# A nanobody against an Arc family DNA-binding protein

The target was an Arc family DNA-binding protein from Alphaproteobacteria, possibly one domain of it: MTNDDLVQFKLLLPAALKLRVEAEANANRRSLSKEIVAVLEEKFPEPFTDDRLAALALEAAVALTKMANDTTRDQDERDIAVITLEKLRDDIRSGRTPAAAMRAYIESIQMKTSPQG

The starting nanobody, numbered sequentially along its chain: EVQLVESGGGLVQTGGSLRLSCTASGSDTDFLIMGWYRQVPGTQYELVAGILDDGTTFYEDSVKGRFTISRDNAKNTLYLQMNSLKPEDTGMYYCAGLLARRPGVSWGQGTQVTVSS

Modelled complex:
Amino acid sequence: MTNDDLVQFKLLLPAALKLRVEAEANANRRSLSKEIVAVLEEKFPEPFTDDRLAALALEAAVALTKMANDTTRDQDERDIAVITLEKLRDDIRSGRTPAAAMRAYIESIQMKTSPQG
Amino acid sequence: EVQLVESGGGLVQTGGSLRLSCTASGSDTDFLIMGWYRQVPGTQYELVAGILDDGTTFYEDSVKGRFTISRDNAKNTLYLQMNSLKPEDTGMYYCAGLLARRPGVSWGQGTQVTVSS
């Protein structure tokens, strides 16, 4: 199956579940089918290739270095960037693949961008 | 304390070739990831190609099949062989590397590549 192909299949849902998914699809302003696909993509994300994760690791390291050296930023912000960069580096050095290091970095960015409170 | 110096840029005609070099010097030249970035003035830096310490390479889609990144650890030198050059490849090319033993990415000063139509 290529990335451009769509396939059809029939899916039976319990009626109460279908109603809940339809409500969420409406809240997200998309069709039932698109809502189901989005949930499946969240559960079964397309895997990054090793080369894509390596590229993201370098991009992350560049961004963190820039943040750490940016004197217009708060010192706490710069300290967090240094700690995150050390973590990324240490994961790679310890024999972890770039994929594992990058997933740790992605998780760190997602936690940092979540509002507190 | 680690310096990256690029060379090999210049003016070439469309369809021509250039080989960029990036020589690392200093007290510790152990890089986990090295890569080439390019920038047309007034735009953001674009990752072109990179290479991990295990030899894994990655390329931006627009240069795949035309550019080849390689590394000579004995000479502490990173290379970018650029073939079939196009005017859109014009820009300042920078070498970057994530250090194994220190926080941060080292950058070079850049080498200009100009591809005439």

All structures and binding effects here are computed estimates that only experiments could confirm.

## The aliphatic contacts and F58

Round 1 made L32->F in CDR1, and its predicted hold on the target was looser than that of the running best, the starting design. The leucine had rested against target R89, I92 and R93. The variant could not be placed reliably, but a rigid ring may fit poorly between an isoleucine and two arginine stems.

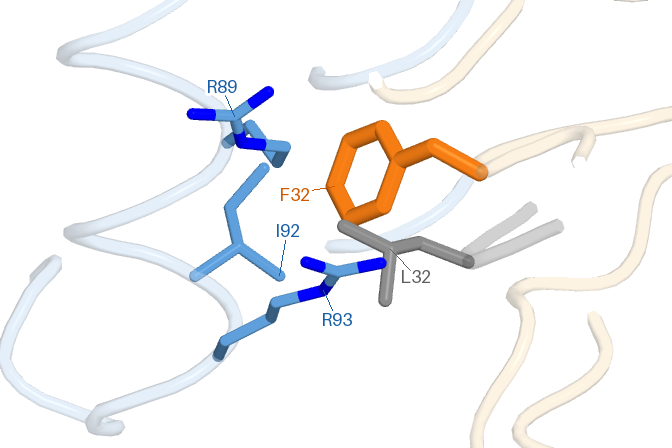
L32->F beside target R89, I92 and R93, with the old side chain gray, the new one orange and target residues blue. Only one of the repeated predictions is pictured each time, with dashes for its possible hydrogen bonds; some don't hold up in repeat predictions, and the text doesn't count them.

In round 2, F58->V/L99->F reduced predicted binding. Binder F58 in CDR2 had covered target D51, A54, A55 and L58, while L99 in CDR3 only grazed target R89. No dependable pose emerged, and either substitution could have been responsible.

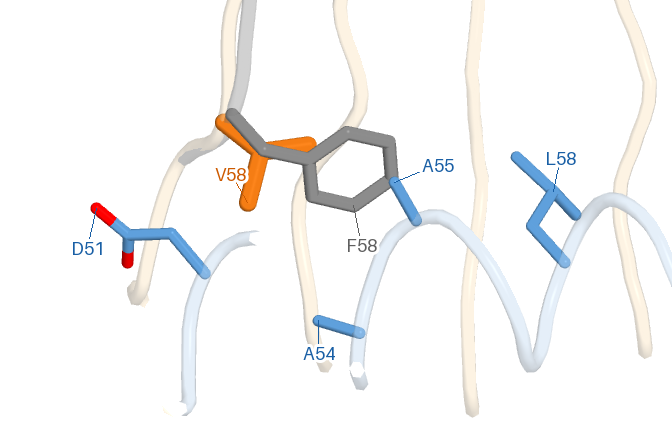
F58->V with target D51, A54, A55 and L58.

Predicted affinity after L98->I, round 3, stood below that of the running best. This CDR3 leucine had touched target A61, and the variant's placement was uncertain. Isoleucine is equally hydrophobic but branches nearer the backbone, so shape probably mattered.

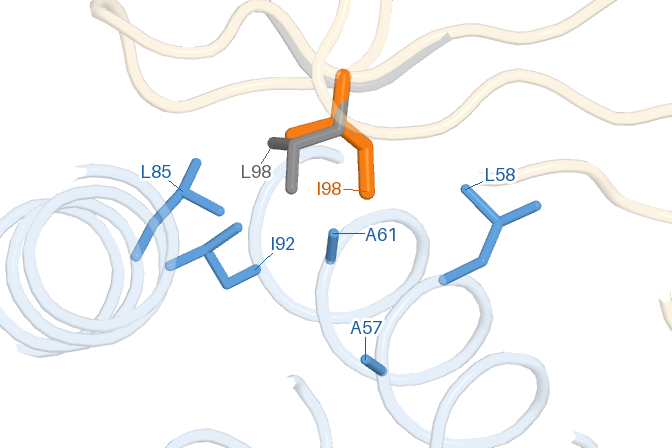
L98->I overlaid on the earlier pose, near target A61, L85 and I92.

For L98->P, round 4, the short version was likely worse binding. Again the complex was ill defined. Proline shortens the reach toward target A61 and constrains the backbone, either of which could explain it.

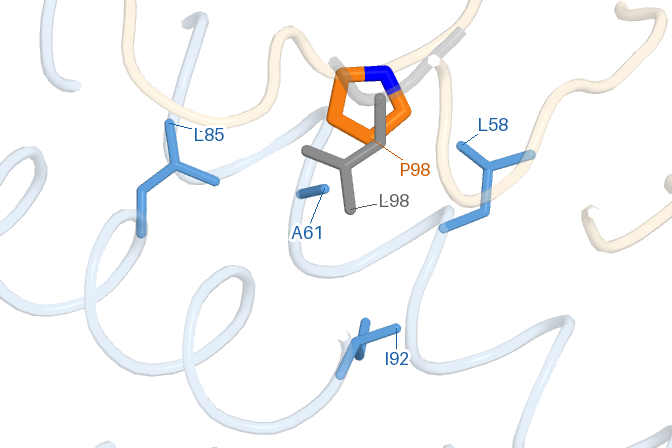
L98->P overlaid on the earlier pose, near target L58, A61 and L85.

Round 5, I33->L/L98->H, was predicted to be looser than the running best. I33 in CDR1 had met target A57 and L58, near the binder L98 contact with target A61. Histidine may have been too polar for that surface, but without a trustworthy pose or separate variants, the blame could not be assigned.

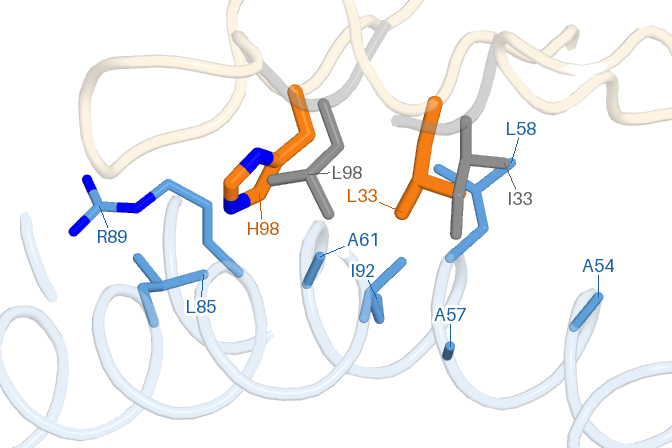
I33->L/L98->H with target A57, L58 and A61.

Judged against the running best, round 6's F58->I had a looser modelled hold. Its pose was unresolved, but this time the ring had been removed on its own. I infer that a flat aromatic face covers target A54 and A55 better than a branched chain does.

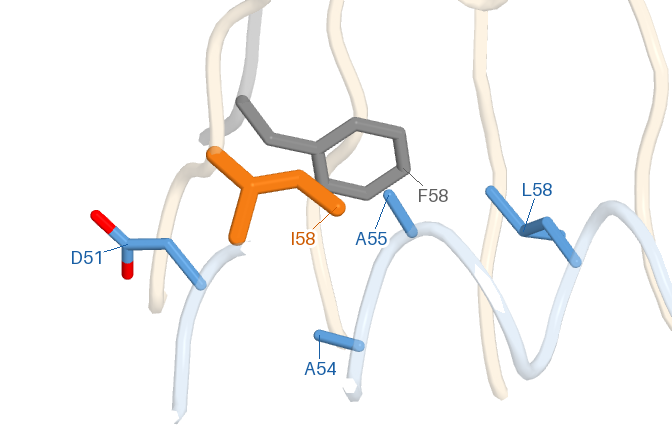
F58->I with target D51, A54, A55 and L58.

## CDR3 and CDR2 along the target helices

In round 7, G104->L boosted predicted binding and became the running best. The CDR3 glycine had scarcely reached target T65 and L85, whereas leucine settled against T65. Binder L98 also traded target A61 for R89, and binder I33 lost target A57. The benefit could have come from the added contact or from a less flexible loop.

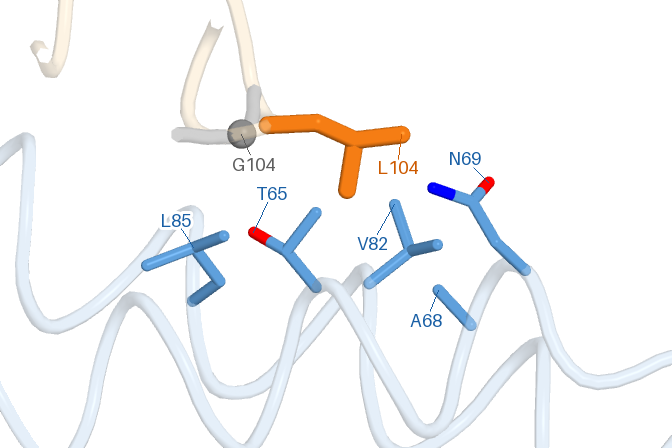
G104->L near target T65 and L85.

Expected affinity after G35->E/L52->Q/T57->I/F58->H, round 8, fell far below that of the running best. Binder L52 and F58 had both covered target A54, while binder G35 and T57 merely brushed target L58 and D51, respectively. No clear pose survived. Polar groups on the alanine patch and a charge beside a leucine were both plausible causes.

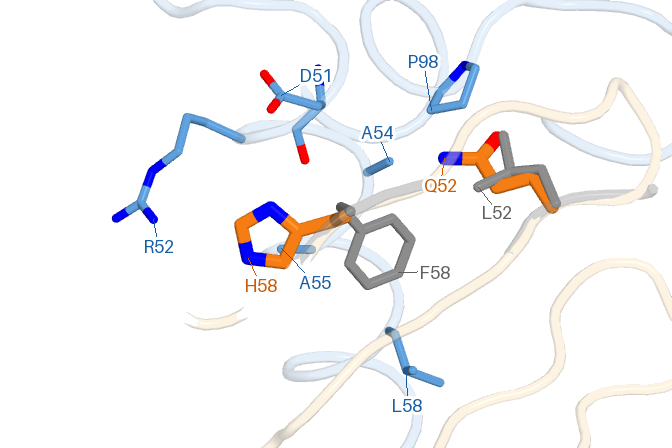
F58->H and L52->Q overlaid on the earlier pose, near target D51, A54, A55 and L58.

Round 9's T57->Y/L99->N/L104->I/V105->I came down to likely much worse binding. Binder T57 and L99 had been marginal contacts, and L104 had leaned on target T65. Binder V105 had nestled against target A61, V62 and T65, hydrogen-bonding to T65 through its backbone. Extra bulk might have crowded that spot, though the uncertain complex could not show it.

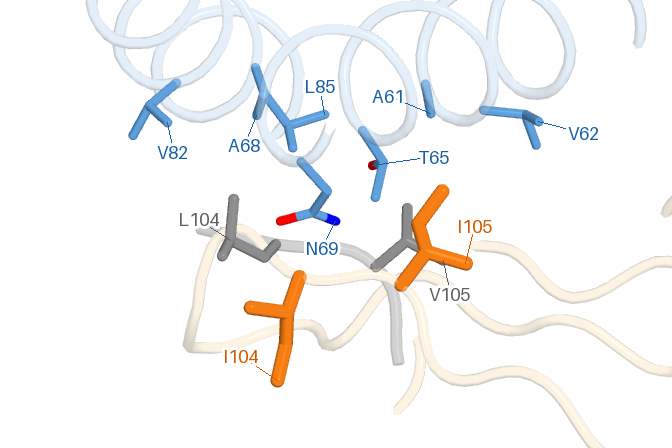
V105->I and L104->I with target A61, V62 and T65.

Round 10, I33->E/F58->I/P103->T/V105->A, was predicted to be far looser than the running best. It put a charge where I33 had met target L58, replaced the proline against target E86, shrank V105 and repeated an already unfavorable mutation. With no credible pose, these costs could not be separated.

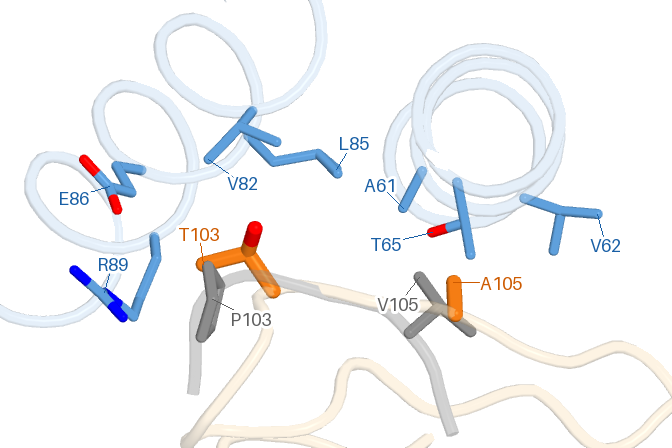
V105->A and P103->T with target A61, V62, T65 and E86.

Against the running best, round 11's L98->F/R102->E had a far firmer predicted hold, and both mutations were carried forward. Where leucine had touched target R89, phenylalanine reached A61, L85, L88, R89 and I92, apparently filling a largely hydrophobic hollow between helices. Binder R102's backbone hydrogen bond to target R89 disappeared, and glutamate found no lasting partner.

Elsewhere, binder D30 formed a salt bridge with target R93, I33 regained target A57, and P103 met target R89. The ring is the more obvious explanation, but removing positive charge near two target arginines may also have helped, and neither mutation was tested alone.

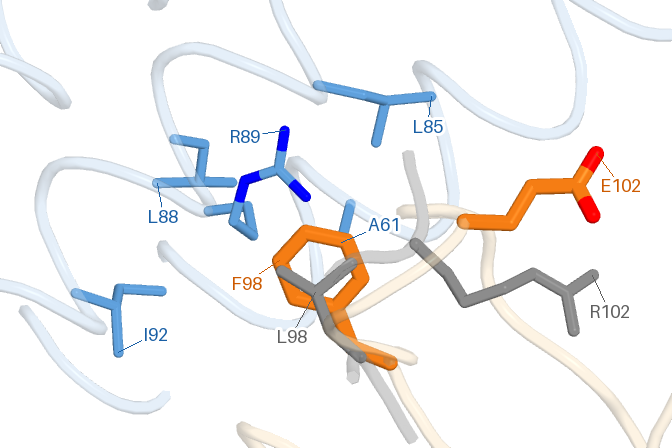
L98->F/R102->E with target A61, L85, L88, R89 and I92.

In round 12, G35->E/T57->D/A100->L/V105->F sharply reduced predicted binding. The new acids replaced residues that had skimmed target L58 and D51, risking a buried charge and repulsion. Binder A100, whose backbone now bonded to target R89, and the snug V105 both grew larger. The model could not settle on a pose, so these remain suspicions.

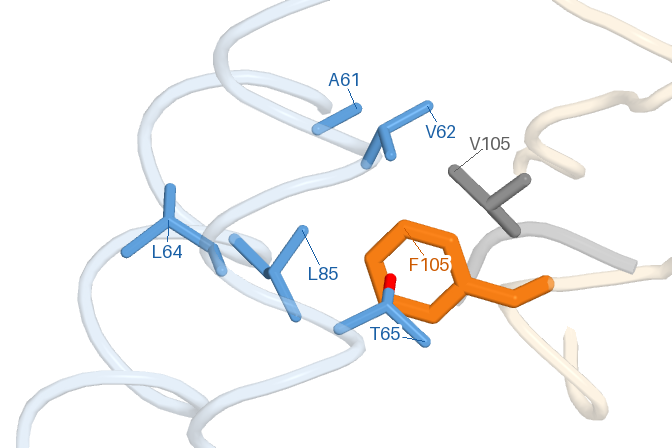
V105->F overlaid on the earlier pose, near target A61, V62 and T65.

Computed affinity after I33->N/L52->R/F58->L/V105->F, round 13, was far below that of the running best. Hydrophobic contacts with target A54, A57 and L58 were handed to polar or charged groups, the binder's F58 ring was lost, and V105 was enlarged. Any of these could have contributed, and the docking was too doubtful to say which.

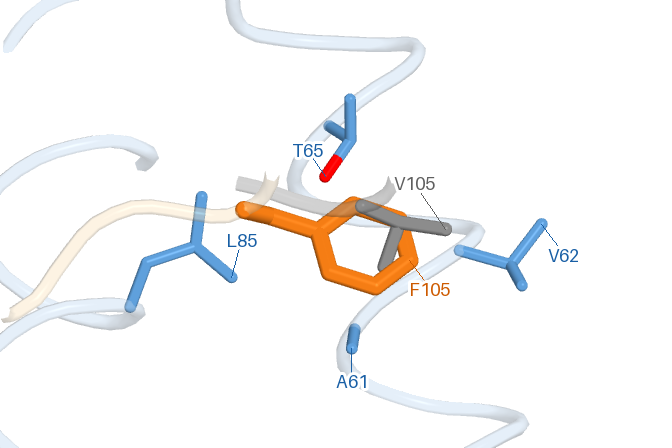
V105->F with target A61, V62, T65 and L85.

For round 14's I33->N/L52->P/F58->L/F98->Y, the verdict was likely much worse binding. Tyrosine added a hydroxyl to the ring lying among target A61, L85, L88 and I92, where it might lack a partner. But the variant gave no reliable complex and also altered three contacts along target A54 to L58, so tyrosine alone cannot be faulted.

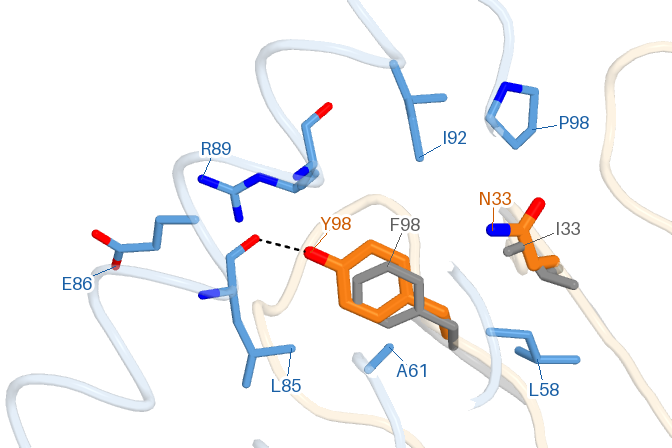
F98->Y and I33->N with target L58, A61, L85 and I92.

Round 15, L52->Y/T56->S/E102->P/L104->H, was predicted to be tighter than the running best and replaced it. Leucine at 52 had touched only target A54. Tyrosine kept that contact, hydrogen-bonded to the A54 backbone and extended to target I92 and P98. Binder positions 56 and 102 had no persistent contacts before or after, and H104 only skimmed target T65, so close contact there was evidently dispensable.

Binder K64 gained a salt bridge with target D51, L47 reached target L58, and A100 lay against target R89. Binder V105 stopped packing against target T65 but kept its hydrogen bond. Y52 offers the clearest rationale, although it was never isolated.

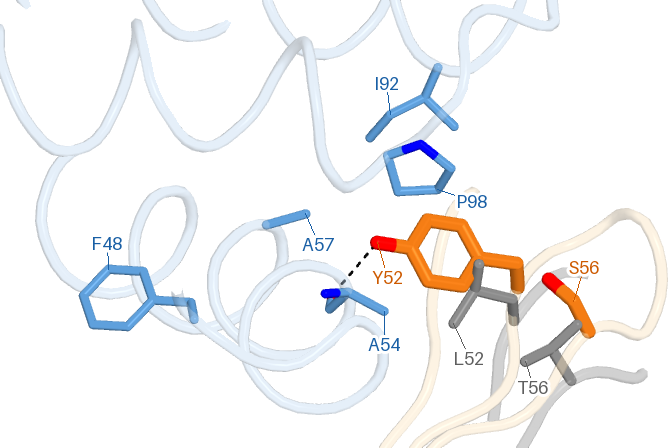
L52->Y and T56->S near target A54, I92 and P98.

Compared with the running best, round 16's L32->D/Y59->I/F98->N/V105->H had a far looser predicted hold. Binder Y59 had been peripheral, near target D51, but the other mutations made three hydrophobic contacts polar. No convincing pose resulted. Any attraction between the new aspartate and target R89 or R93 apparently failed to compensate.

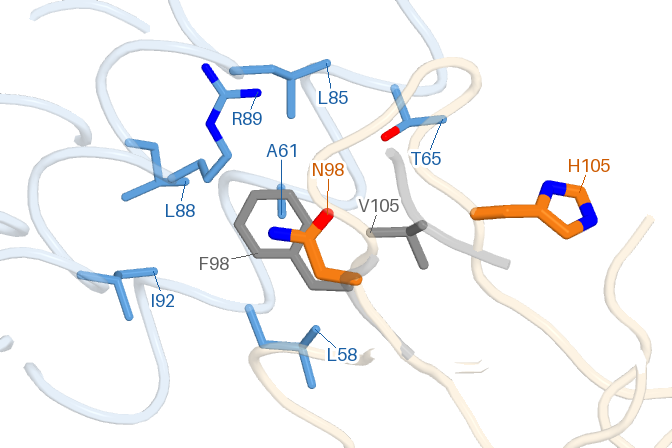
F98->N and V105->H overlaid on the earlier pose, near target A61, T65, L85 and I92.

## The whole interface

The best design overall came from round 15 and carried L52->Y/T56->S/L98->F/R102->P/G104->H relative to the start. It was predicted to bind far better than the starting nanobody, with a confidently modelled interface.

Its sequence: EVQLVESGGGLVQTGGSLRLSCTASGSDTDFLIMGWYRQVPGTQYELVAGIYDDGSTFYEDSVKGRFTISRDNAKNTLYLQMNSLKPEDTGMYYCAGFLARPPHVSWGQGTQVTVSS

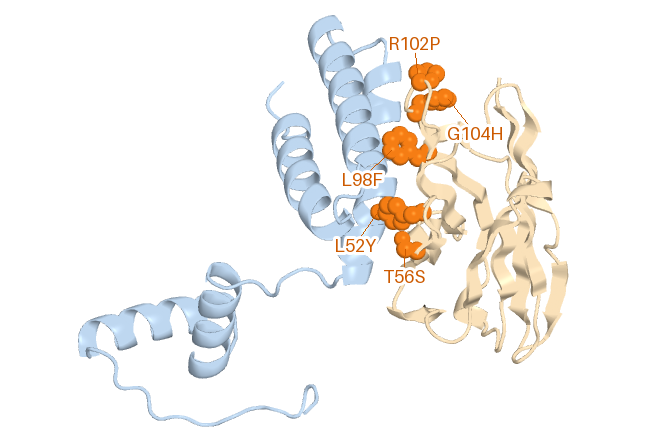
The final complex, with the target pale blue, the binder pale orange and side chains that differ from the start as orange spheres.

The predictions favor hydrophobic coverage of the target's helices, with a well-placed ring at three binder positions. F98 fills the hollow around target A61, L85, L88 and I92, F58 covers target A54 and A55, and Y52 links target A54 to I92 and P98. Compact aliphatic residues fit around them: L32 against target I92 and the arginine stems, I33 against target A57 and L58, and V105 against target A61 and V62. Binder framework residues Y37, L47 and W107 extend the coverage over target L58 and V62.

At the rim, the favored design offers D30 and D53 to target R93, K64 to target D51, and backbone hydrogen bonds from A100 and V105 to target R89 and T65. Binder R101 remains near the like-charged target R93, an untested liability. Binder positions 56, 102 and 104 appear more permissive.

Single mutations argue against phenylalanine at binder 32, isoleucine at 58, and isoleucine or proline at 98. More tentatively, since the evidence comes from combined mutations, the predictions disfavor resizing binder V105, putting glutamate at 35, or replacing the hydrophobic contacts at 32, 33, 58 and 98 with polar side chains.